# Stepwise mutation of an antibody Fv against a DUF4258 protein

The target is a DUF4258 domain-containing protein from unclassified Candidatus Saccharibacteria.

Target sequence: MKIVFSDHAAAQLKNRPRIKREMVLAAINAPDAATASYRNRTLYRKQFDGETLEVVTTTEDDKIIVVTEYFLEQT

Starting Fv, numbered sequentially along each chain: VH: EVQLVQSGAEVKKPGESLRISCKGSGYTSPAYIIEWVRQMPGKGLEWMGDIDNDNGEINYSPSFQGHVTISADKSISTAYLQWSSLKASDTAMYYCARFPIPASYQKYYWGQGTLVTVSS VL: DIVMTQTPLSLPVTPGEPASISCKSSQSLLNSGVNVSGLTWYLQKPGQSPQLLIYWASDRYSGVPDRFSGSGSGTDFTLKISRVEAEDVGVYYCQNQFSDWGTFGQGTKLEIK

Structure prediction before any mutation:
Amino acid sequence: MKIVFSDHAAAQLKNRPRIKREMVLAAINAPDAATASYRNRTLYRKQFDGETLEVVTTTEDDKIIVVTEYFLEQT
Amino acid sequence: EVQLVQSGAEVKKPGESLRISCKGSGYTSPAYIIEWVRQMPGKGLEWMGDIDNDNGEINYSPSFQGHVTISADKSISTAYLQWSSLKASDTAMYYCARFPIPASYQKYYWGQGTLVTVSS
Amino acid sequence: DIVMTQTPLSLPVTPGEPASISCKSSQSLLNSGVNVSGLTWYLQKPGQSPQLLIYWASDRYSGVPDRFSGSGSGTDFTLKISRVEAEDVGVYYCQNQFSDWGTFGQGTKLEIK
Repeated sequence: MKIVFSDHAAAQLKNRPRIKREMVLAAINAPDAATASYRNRTLYRKQFDGETLEVVTTTEDDKIIVVTEYFLEQT
Repeated sequence: EVQLVQSGAEVKKPGESLRISCKGSGYTSPAYIIEWVRQMPGKGLEWMGDIDNDNGEINYSPSFQGHVTISADKSISTAYLQWSSLKASDTAMYYCARFPIPASYQKYYWGQGTLVTVSS
Repeated sequence: DIVMTQTPLSLPVTPGEPASISCKSSQSLLNSGVNVSGLTWYLQKPGQSPQLLIYWASDRYSGVPDRFSGSGSGTDFTLKISRVEAEDVGVYYCQNQFSDWGTFGQGTKLEIK
């Protein structure tokens, strides 16, 4: 399955230097958890150094489109 | 917790403009959707449209497209529903709702409703 | 556009008895990536805002009693109440959260007979 970054997601990587492209790919390929979200999106979560990265994706044809990515805030 | 507080009830005349608001607090994720729902007196829930808080994308129900404007101000966590010219048939309760982020963080919340009464 | 059809529209129930509400969508709500369906159930009690009961077809929201359960996948969904209590009175709605257009079912009014 090919993974493609949306323009929004690519721009956010530049604005969020703590998030590396390889971390996003790792979260999609080997998530700690995955769940569905609004508008047929899929959310992948993976821990990095005690923080949870969440990657929001959608599927188009046979590609996974990265919509956005961010670290979850602690509760 | 996440709280959605809507602006107060409105009594208006046909042809007047109106903007109602839905303010959120208790932020748990940067990616969420605020939707607007109409409930006419004695009737069911009708989805009017929504706005994606992260990318600003707006969707309208075909029944409401061109009749209302959905917008948001991210800096104050507020979504808006606006009419340029109200009709008597716009008399209804209007709810906003914040839609789910993943289960471990999900705080589903509805606003308390804003009653809009449009009469001559 | 996805049409959501609820049955029955009126559901009189004797307290302590089970209740079942059906919701059908005109298109599949299945997210094949994680194999869950984007279907949400709400209860609107008289004079109140809607409150969430079930999300993703079967996940019970925090604080919702375990007598409420959701099931189904794709196009056919069911909400069950194992033992109806007086506080369960109100109108139940299903909502599609799969597509860009989050349509509601017509509602099912549950009342004590």

All structures, and every gain, loss or tie described here, are computational estimates rather than measurements.

## Step 1: CDR-H3 and CDR-L3

Heavy Ile101→Tyr + heavy Ala103→Ser + light Phe98→Leu leaves predicted binding essentially unchanged. Both heavy positions previously lacked stable contacts. Tyr101 now hydrogen-bonds to target Arg41 and rests against Val56, while Ser103 only grazes Arg45. Light Leu98 keeps the backbone hydrogen bond to target Asn40 and adds one to Arg39. These additions bring no net benefit, so the starting design remains the current lead.

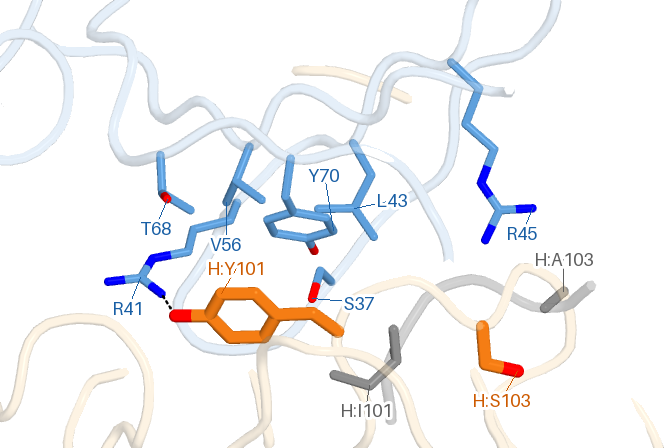
Heavy Ile101→Tyr + Ala103→Ser near target Arg41, Arg45 and Val56, with old side chains gray, new ones orange and target residues blue. Here and below, any dashes link polar atoms that lie close in one sampled model; the text follows the consensus of the predictions, so the two can differ.

## Step 2: CDR-L3

Light Ser99→Ile makes no appreciable difference in silico and is not kept. The serine only brushed target Arg39, and the variant cannot be placed reliably enough to interpret its contacts.

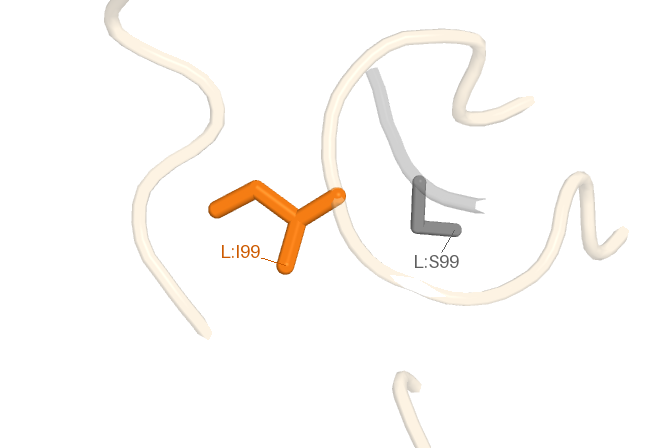
Light Ser99→Ile, with no target residue near enough to draw.

## Step 3: CDR-H1, CDR-H3 and CDR-L3

Heavy Ile33→Leu + heavy Tyr108→Ile + light Asp100→Asn gives a better predicted binder, which becomes the current lead. Heavy Leu33 keeps contact with target Arg39 but gives up Tyr38. That ring is now met by light Trp56 and by heavy Ile108, whose predecessor had no stable contact. Light Gln97 gains a hydrogen bond to target Arg39, while light 100 stays peripheral. Better nonpolar enclosure of target Tyr38 may explain the gain, though no mutation is isolated.

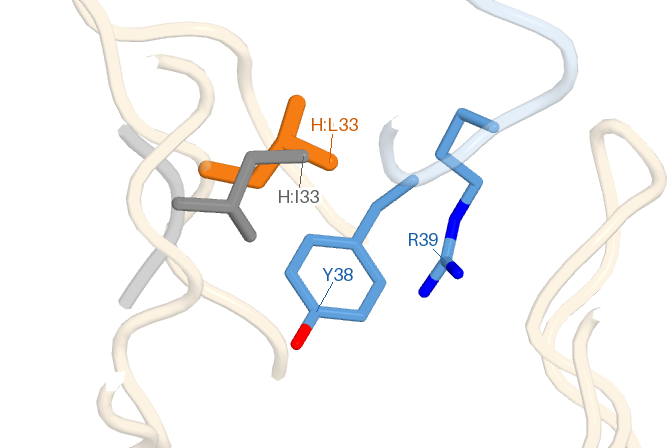
Heavy Ile33→Leu beside target Tyr38 and Arg39.

## Step 4: CDR-H1 and CDR-H2

Heavy Leu33→Ile + Asp54→Asn + Glu57→Val is predicted to bind about as well as the current lead and is set aside. Ile33 still meets target Arg39, and Val57 loses only a marginal contact with Arg41. Asn54 preserves the hydrogen bonds to target His8 and Thr68, suggesting that these need a polar group but not a charge.

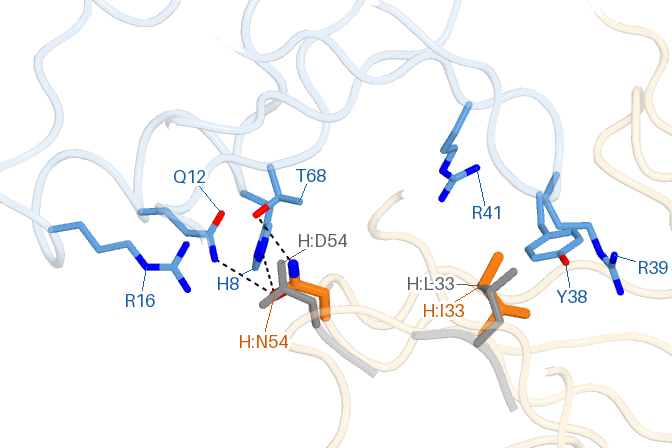
Heavy Asp54→Asn + Leu33→Ile near target His8, Arg39 and Thr68.

## Step 5: CDR-H2 and CDR-H3

Heavy Asp52→Gln + Ala103→Leu + Tyr105→Lys underperforms in silico and is discarded. Asp52 formed a salt bridge with target Arg41, which neutral glutamine cannot reproduce. Ala103 lay at the fringe of target Thr35, Leu43, Arg45 and Glu54, and Tyr105 skimmed Glu73. The variant's placement is uncertain, so the lost charge is only a plausible cause.

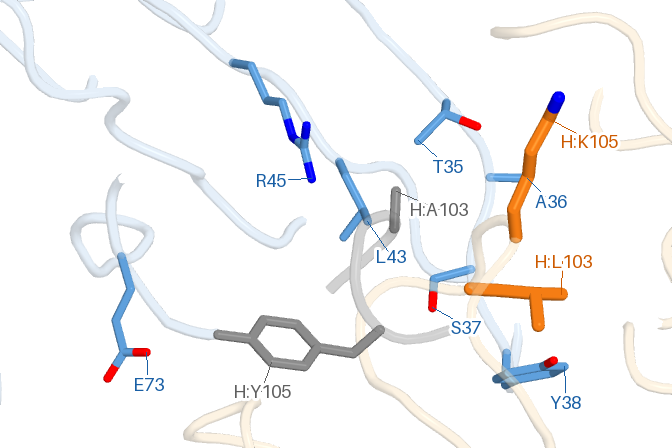
Heavy Ala103→Leu + Tyr105→Lys, overlaid on the earlier pose near target Leu43, Arg45 and Glu73.

## Step 6: CDR-H3

With heavy Phe99→Tyr, predicted binding holds level and the current lead stands. Either ring lies against target Tyr38, so the added hydroxyl appears to offer little. Heavy Ile108 loses its contact with that same target residue.

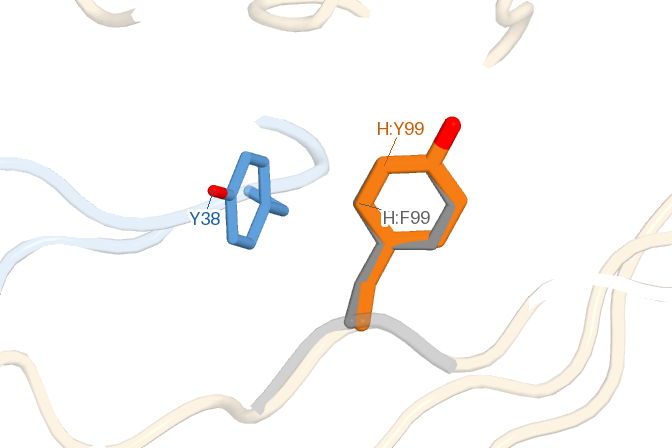
Heavy Phe99→Tyr beside target Tyr38.

## Step 7: CDR-H3

Heavy Phe99→Leu yields a predicted gain and is carried forward. Leucine retains the contact with target Tyr38. Light Phe98 gains a backbone hydrogen bond to target Arg39, while heavy Asp54 loses its bond to Thr68. Since leucine outperforms both aromatic residues in silico, a smaller, flexible hydrophobic side chain probably fits better here.

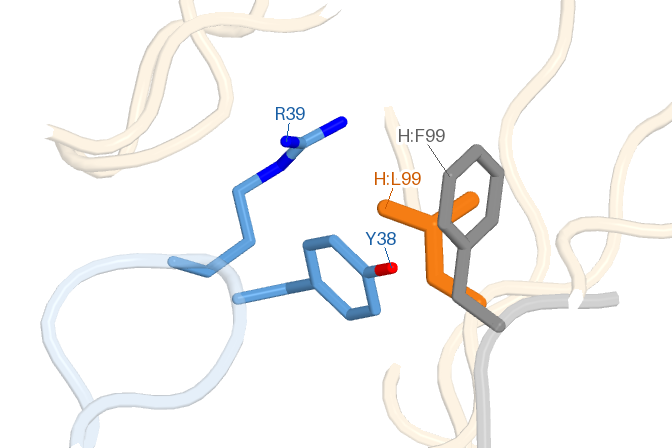
Heavy Phe99→Leu near target Tyr38 and Arg39.

## Step 8: CDR-H3 and CDR-L1

Heavy Ala103→Ser + light Gly33→Lys is predicted to bind far more tightly and becomes the current lead. Where alanine made glancing contacts, heavy Ser103 lies against target Arg45 and hydrogen-bonds to Glu54 through both backbone and side chain. Light Lys33 just reaches target Met1, Thr42, Tyr44 and Thr59, where glycine made no lasting contact. Some contacts with target Ser37, Tyr38 and Arg39 lapse.

The serine's bonds are an attractive explanation. However, it did not form them in step 1, so its value probably depends on context, and the lysine may contribute.

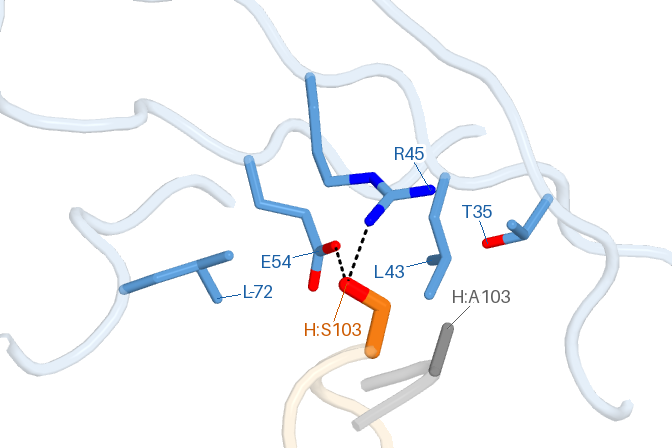
Heavy Ala103→Ser near target Arg45 and Glu54.

## Step 9: CDR-H2 and CDR-H3

A large predicted loss follows heavy Asp52→Tyr + Asn55→Glu + Ser104→Tyr, which is rejected. Neither tyrosine engages the target, so the Asp52 salt bridge to target Arg41 and the faint Ser104 contact with Leu72 disappear. Glu55 stays against target His8 and takes over the Arg41 bridge, but the pose shifts: heavy Asp54 leaves target His8, and heavy Pro102 leaves Tyr70. Relocating the charge apparently does not compensate.

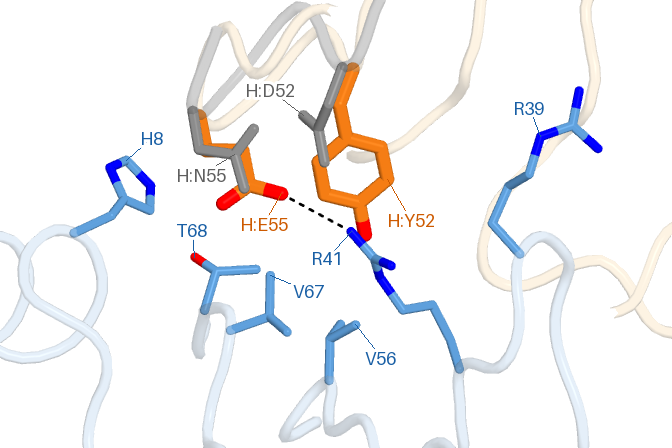
Heavy Asn55→Glu + Asp52→Tyr near target His8 and Arg41.

## Step 10: CDR-H2, CDR-H3 and CDR-L3

Heavy Asn59→Lys + heavy Ser103→Asn + light Phe98→Asp is a much poorer predicted binder and is dropped. Heavy Asn103 loses the hydrogen bonds to target Glu54, perhaps because it is too large. Light Asp98 lacks phenylalanine's packing and backbone bond with target Asn40. Heavy 59 loses its slight contact with target Arg39, which lysine might repel. Any of these could contribute.

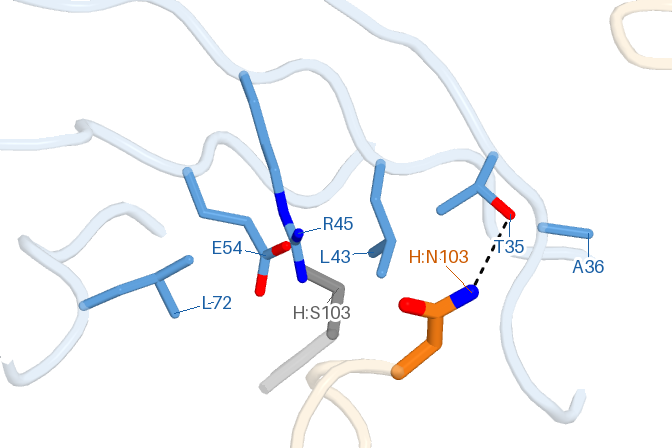
Heavy Ser103→Asn near target Arg45 and Glu54.

## Step 11: CDR-H1 and CDR-H3

Heavy Leu33→Ile + Ile101→Leu + Tyr105→Ala is predicted to bind much worse and is not retained. Ile33 keeps target Arg39 but loses Tyr38, Leu101 trades packing against Val56 for a backbone bond to Ser37, and Ala105 cannot make tyrosine's hydrogen bond to Glu73. Contacts with target Tyr70 and Ala36 also lapse, despite additions at Thr35 and Tyr38. Ile33 was tolerated in step 4, which tentatively implicates the CDR-H3 mutations.

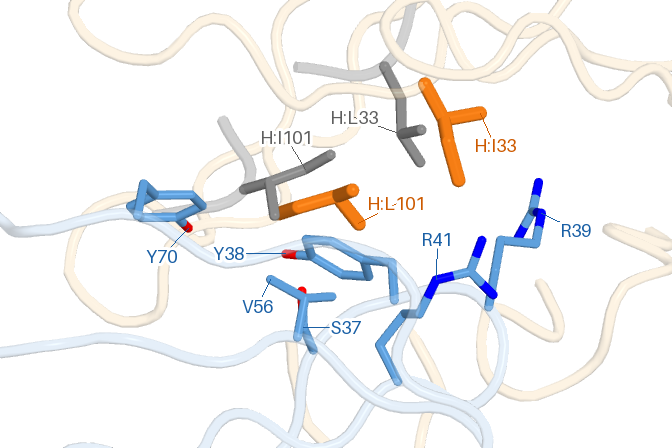
Heavy Ile101→Leu + Leu33→Ile near target Ser37, Tyr38 and Val56.

## Step 12: CDR-H1, CDR-H3 and CDR-L1

Heavy Ala31→Leu + heavy Ile101→Tyr + light Ser32→Lys outperforms the current lead in silico and replaces it. Heavy Leu31 reaches target Tyr70, with which alanine no longer held contact. Heavy Tyr101 keeps target Val56 and adds Tyr38, while light 32 stays out of contact. Fuller coverage of the two target rings is a likely explanation, although Tyr101 brought no net gain in the combination of step 1.

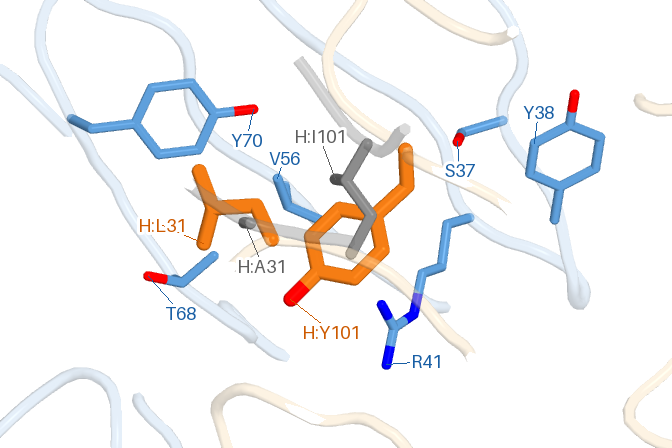
Heavy Ile101→Tyr + Ala31→Leu near target Tyr38, Val56 and Tyr70.

## Step 13: CDR-H2 and CDR-L1

Heavy Asp50→Gln + light Lys33→His is predicted to bind more weakly, so the current lead stays. Heavy Gln50 loses the salt bridge to target Arg39, and heavy Asp52 switches to that arginine from Arg41. Light His33 exchanges target Thr42 for Thr59 and Ile64. Heavy Tyr101 moves from target Val56 to Arg41, and heavy Ser103 leaves Arg45. The switch suggests that each arginine needs its own acidic partner.

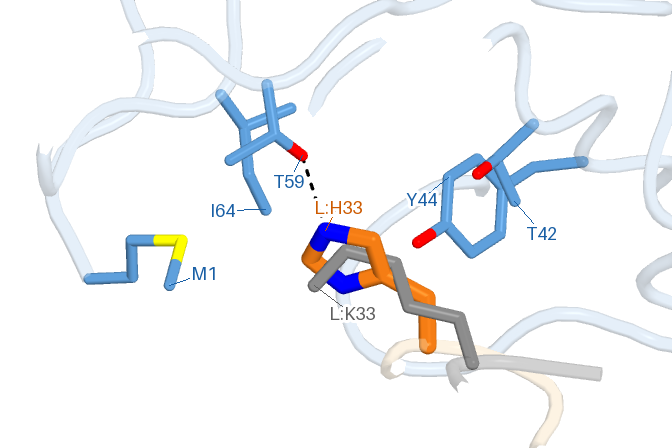
Light Lys33→His near target Thr42, Thr59 and Ile64.

## Step 14: CDR-H2 and CDR-L3

Predicted binding is about the same with heavy Asn53→Met + light Phe98→Leu + light Trp101→Pro, and none is adopted. Heavy 53 and light 101 make no stable contact before or after. Light Leu98 gives up packing against target Asn40 but bonds to the Arg39 and Asn40 backbone, suggesting that the aromatic ring is dispensable.

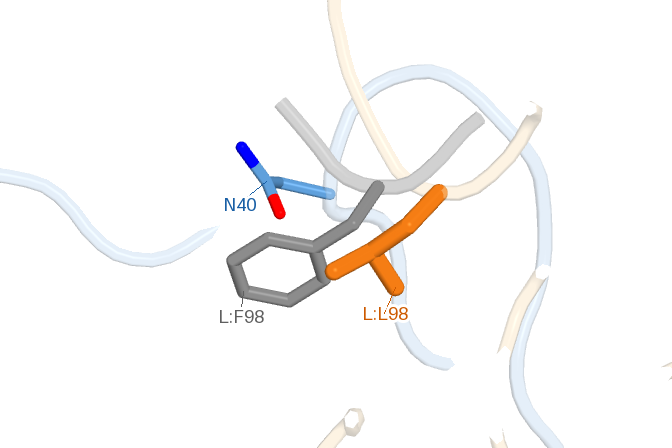
Light Phe98→Leu beside target Asn40.

## Step 15: CDR-L1 and CDR-L2

Light Lys33→Asn + Trp56→Phe underperforms by a wide margin in silico and is discarded. Asn33 keeps the target Thr42 contact and adds hydrogen bonds to Thr42 and Thr59. Tryptophan spanned target Ala36, Ser37 and Tyr38, but the smaller Phe56 reaches only Ala36. Heavy Ser103 also loses target Arg45 and its backbone bond to Glu54. These losses seem to outweigh the new bonds and added CDR-H3 contacts with target Tyr38 and Arg41.

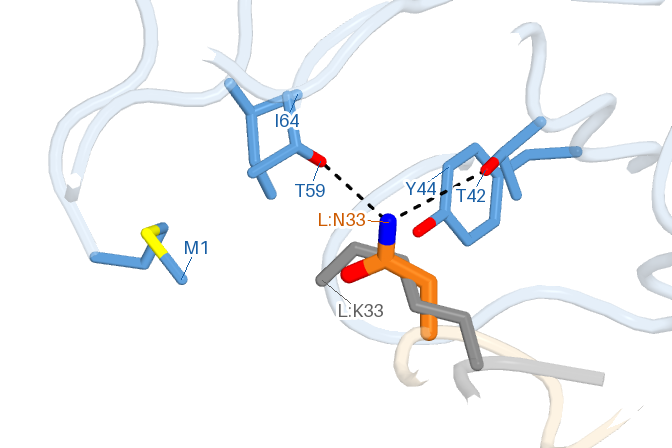
Light Lys33→Asn near target Thr42 and Thr59.

## Step 16: CDR-H3 and CDR-L2

Heavy Tyr101→Ile + heavy Ile108→Glu + light Asp59→Lys produces a large predicted loss and is rejected. Heavy Ile101 keeps target Tyr38 but swaps Val56 for Leu43. Heavy 108 loses its slight contact with target Tyr38, and light 59 remains uninvolved. CDR-H1 gains contacts, while heavy Pro102 and Ser103 lose some. Since Ile101 served in earlier leads, the new charges may be responsible, particularly glutamate near a hydrophobic patch.

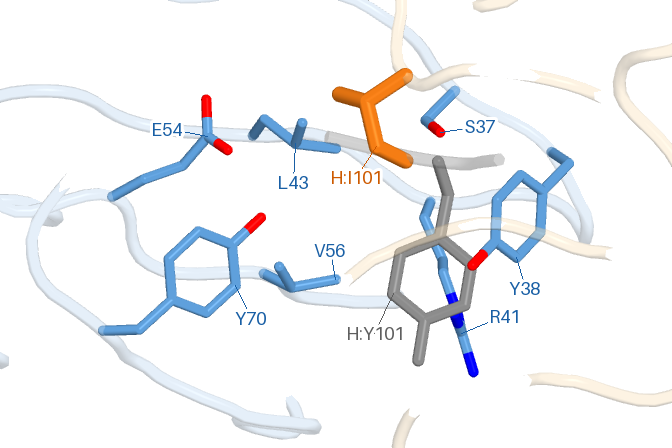
Heavy Tyr101→Ile near target Tyr38, Leu43 and Val56.

## Step 17: CDR-H1 and CDR-L3

Heavy Glu35→Asp + light Ser99→Phe is a far poorer predicted binder and is not kept. Neither acid at heavy 35 holds a target contact in this background. Light Ser99 brushed target Arg39 and Asn40, and phenylalanine brushes only Arg39. The contacts do not explain so large a loss.

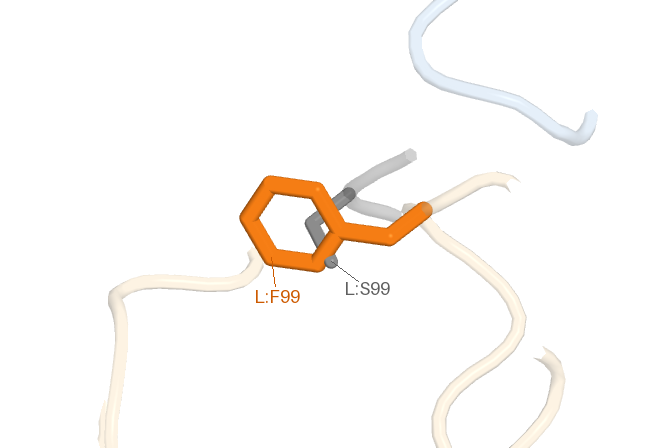
Light Ser99→Phe, with no target residue within drawing range.

## The final design

The best design is that of step 12, predicted to bind far better than the start through a confidently modelled interface. It carries heavy Ala31→Leu + Ile33→Leu + Phe99→Leu + Ile101→Tyr + Ala103→Ser + Tyr108→Ile and light Ser32→Lys + Gly33→Lys + Asp100→Asn.

Final sequence: VH: EVQLVQSGAEVKKPGESLRISCKGSGYTSPLYLIEWVRQMPGKGLEWMGDIDNDNGEINYSPSFQGHVTISADKSISTAYLQWSSLKASDTAMYYCARLPYPSSYQKIYWGQGTLVTVSS VL: DIVMTQTPLSLPVTPGEPASISCKSSQSLLNKKVNVSGLTWYLQKPGQSPQLLIYWASDRYSGVPDRFSGSGSGTDFTLKISRVEAEDVGVYYCQNQFSNWGTFGQGTKLEIK

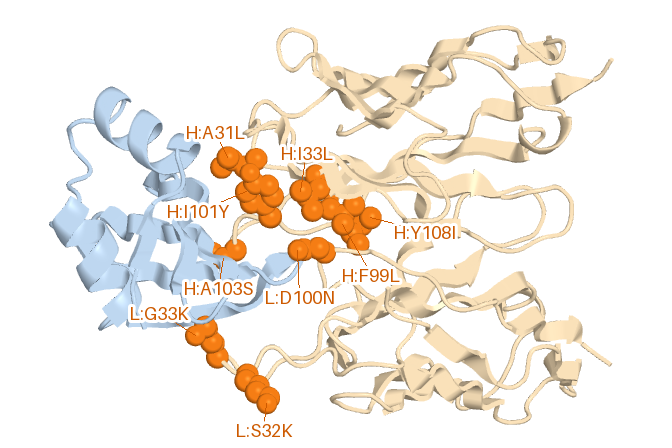
The final complex, with the target pale blue, the binder pale orange and side chains differing from the start as orange spheres.

## What the predictions favor

The predictions favor hydrophobic enclosure of target Tyr38 by heavy Leu33, Leu99 and Tyr101 and the broad ring of light Trp56. Heavy Leu31 and Pro102 cover target Tyr70. Only the preference for leucine at heavy 99 is a gain isolated by a single mutation.

Around this core, they favor aspartates at heavy 50 and 52 for target Arg39 and Arg41, a hydrogen-bonding residue at heavy 54 for His8, and a small serine at heavy 103 for Arg45 and Glu54. Light Asn31, Lys33 and Val34 cover target Ala34 to Ala36 and Thr42, while phenylalanine or leucine at light 98 preserves the backbone bond to Asn40.

Removing either aspartate at heavy 50 or 52, enlarging heavy 103, shrinking light 56, or placing an acid at heavy 108 or light 98 each accompanies a predicted loss. These are best avoided, although all were tested only in combination.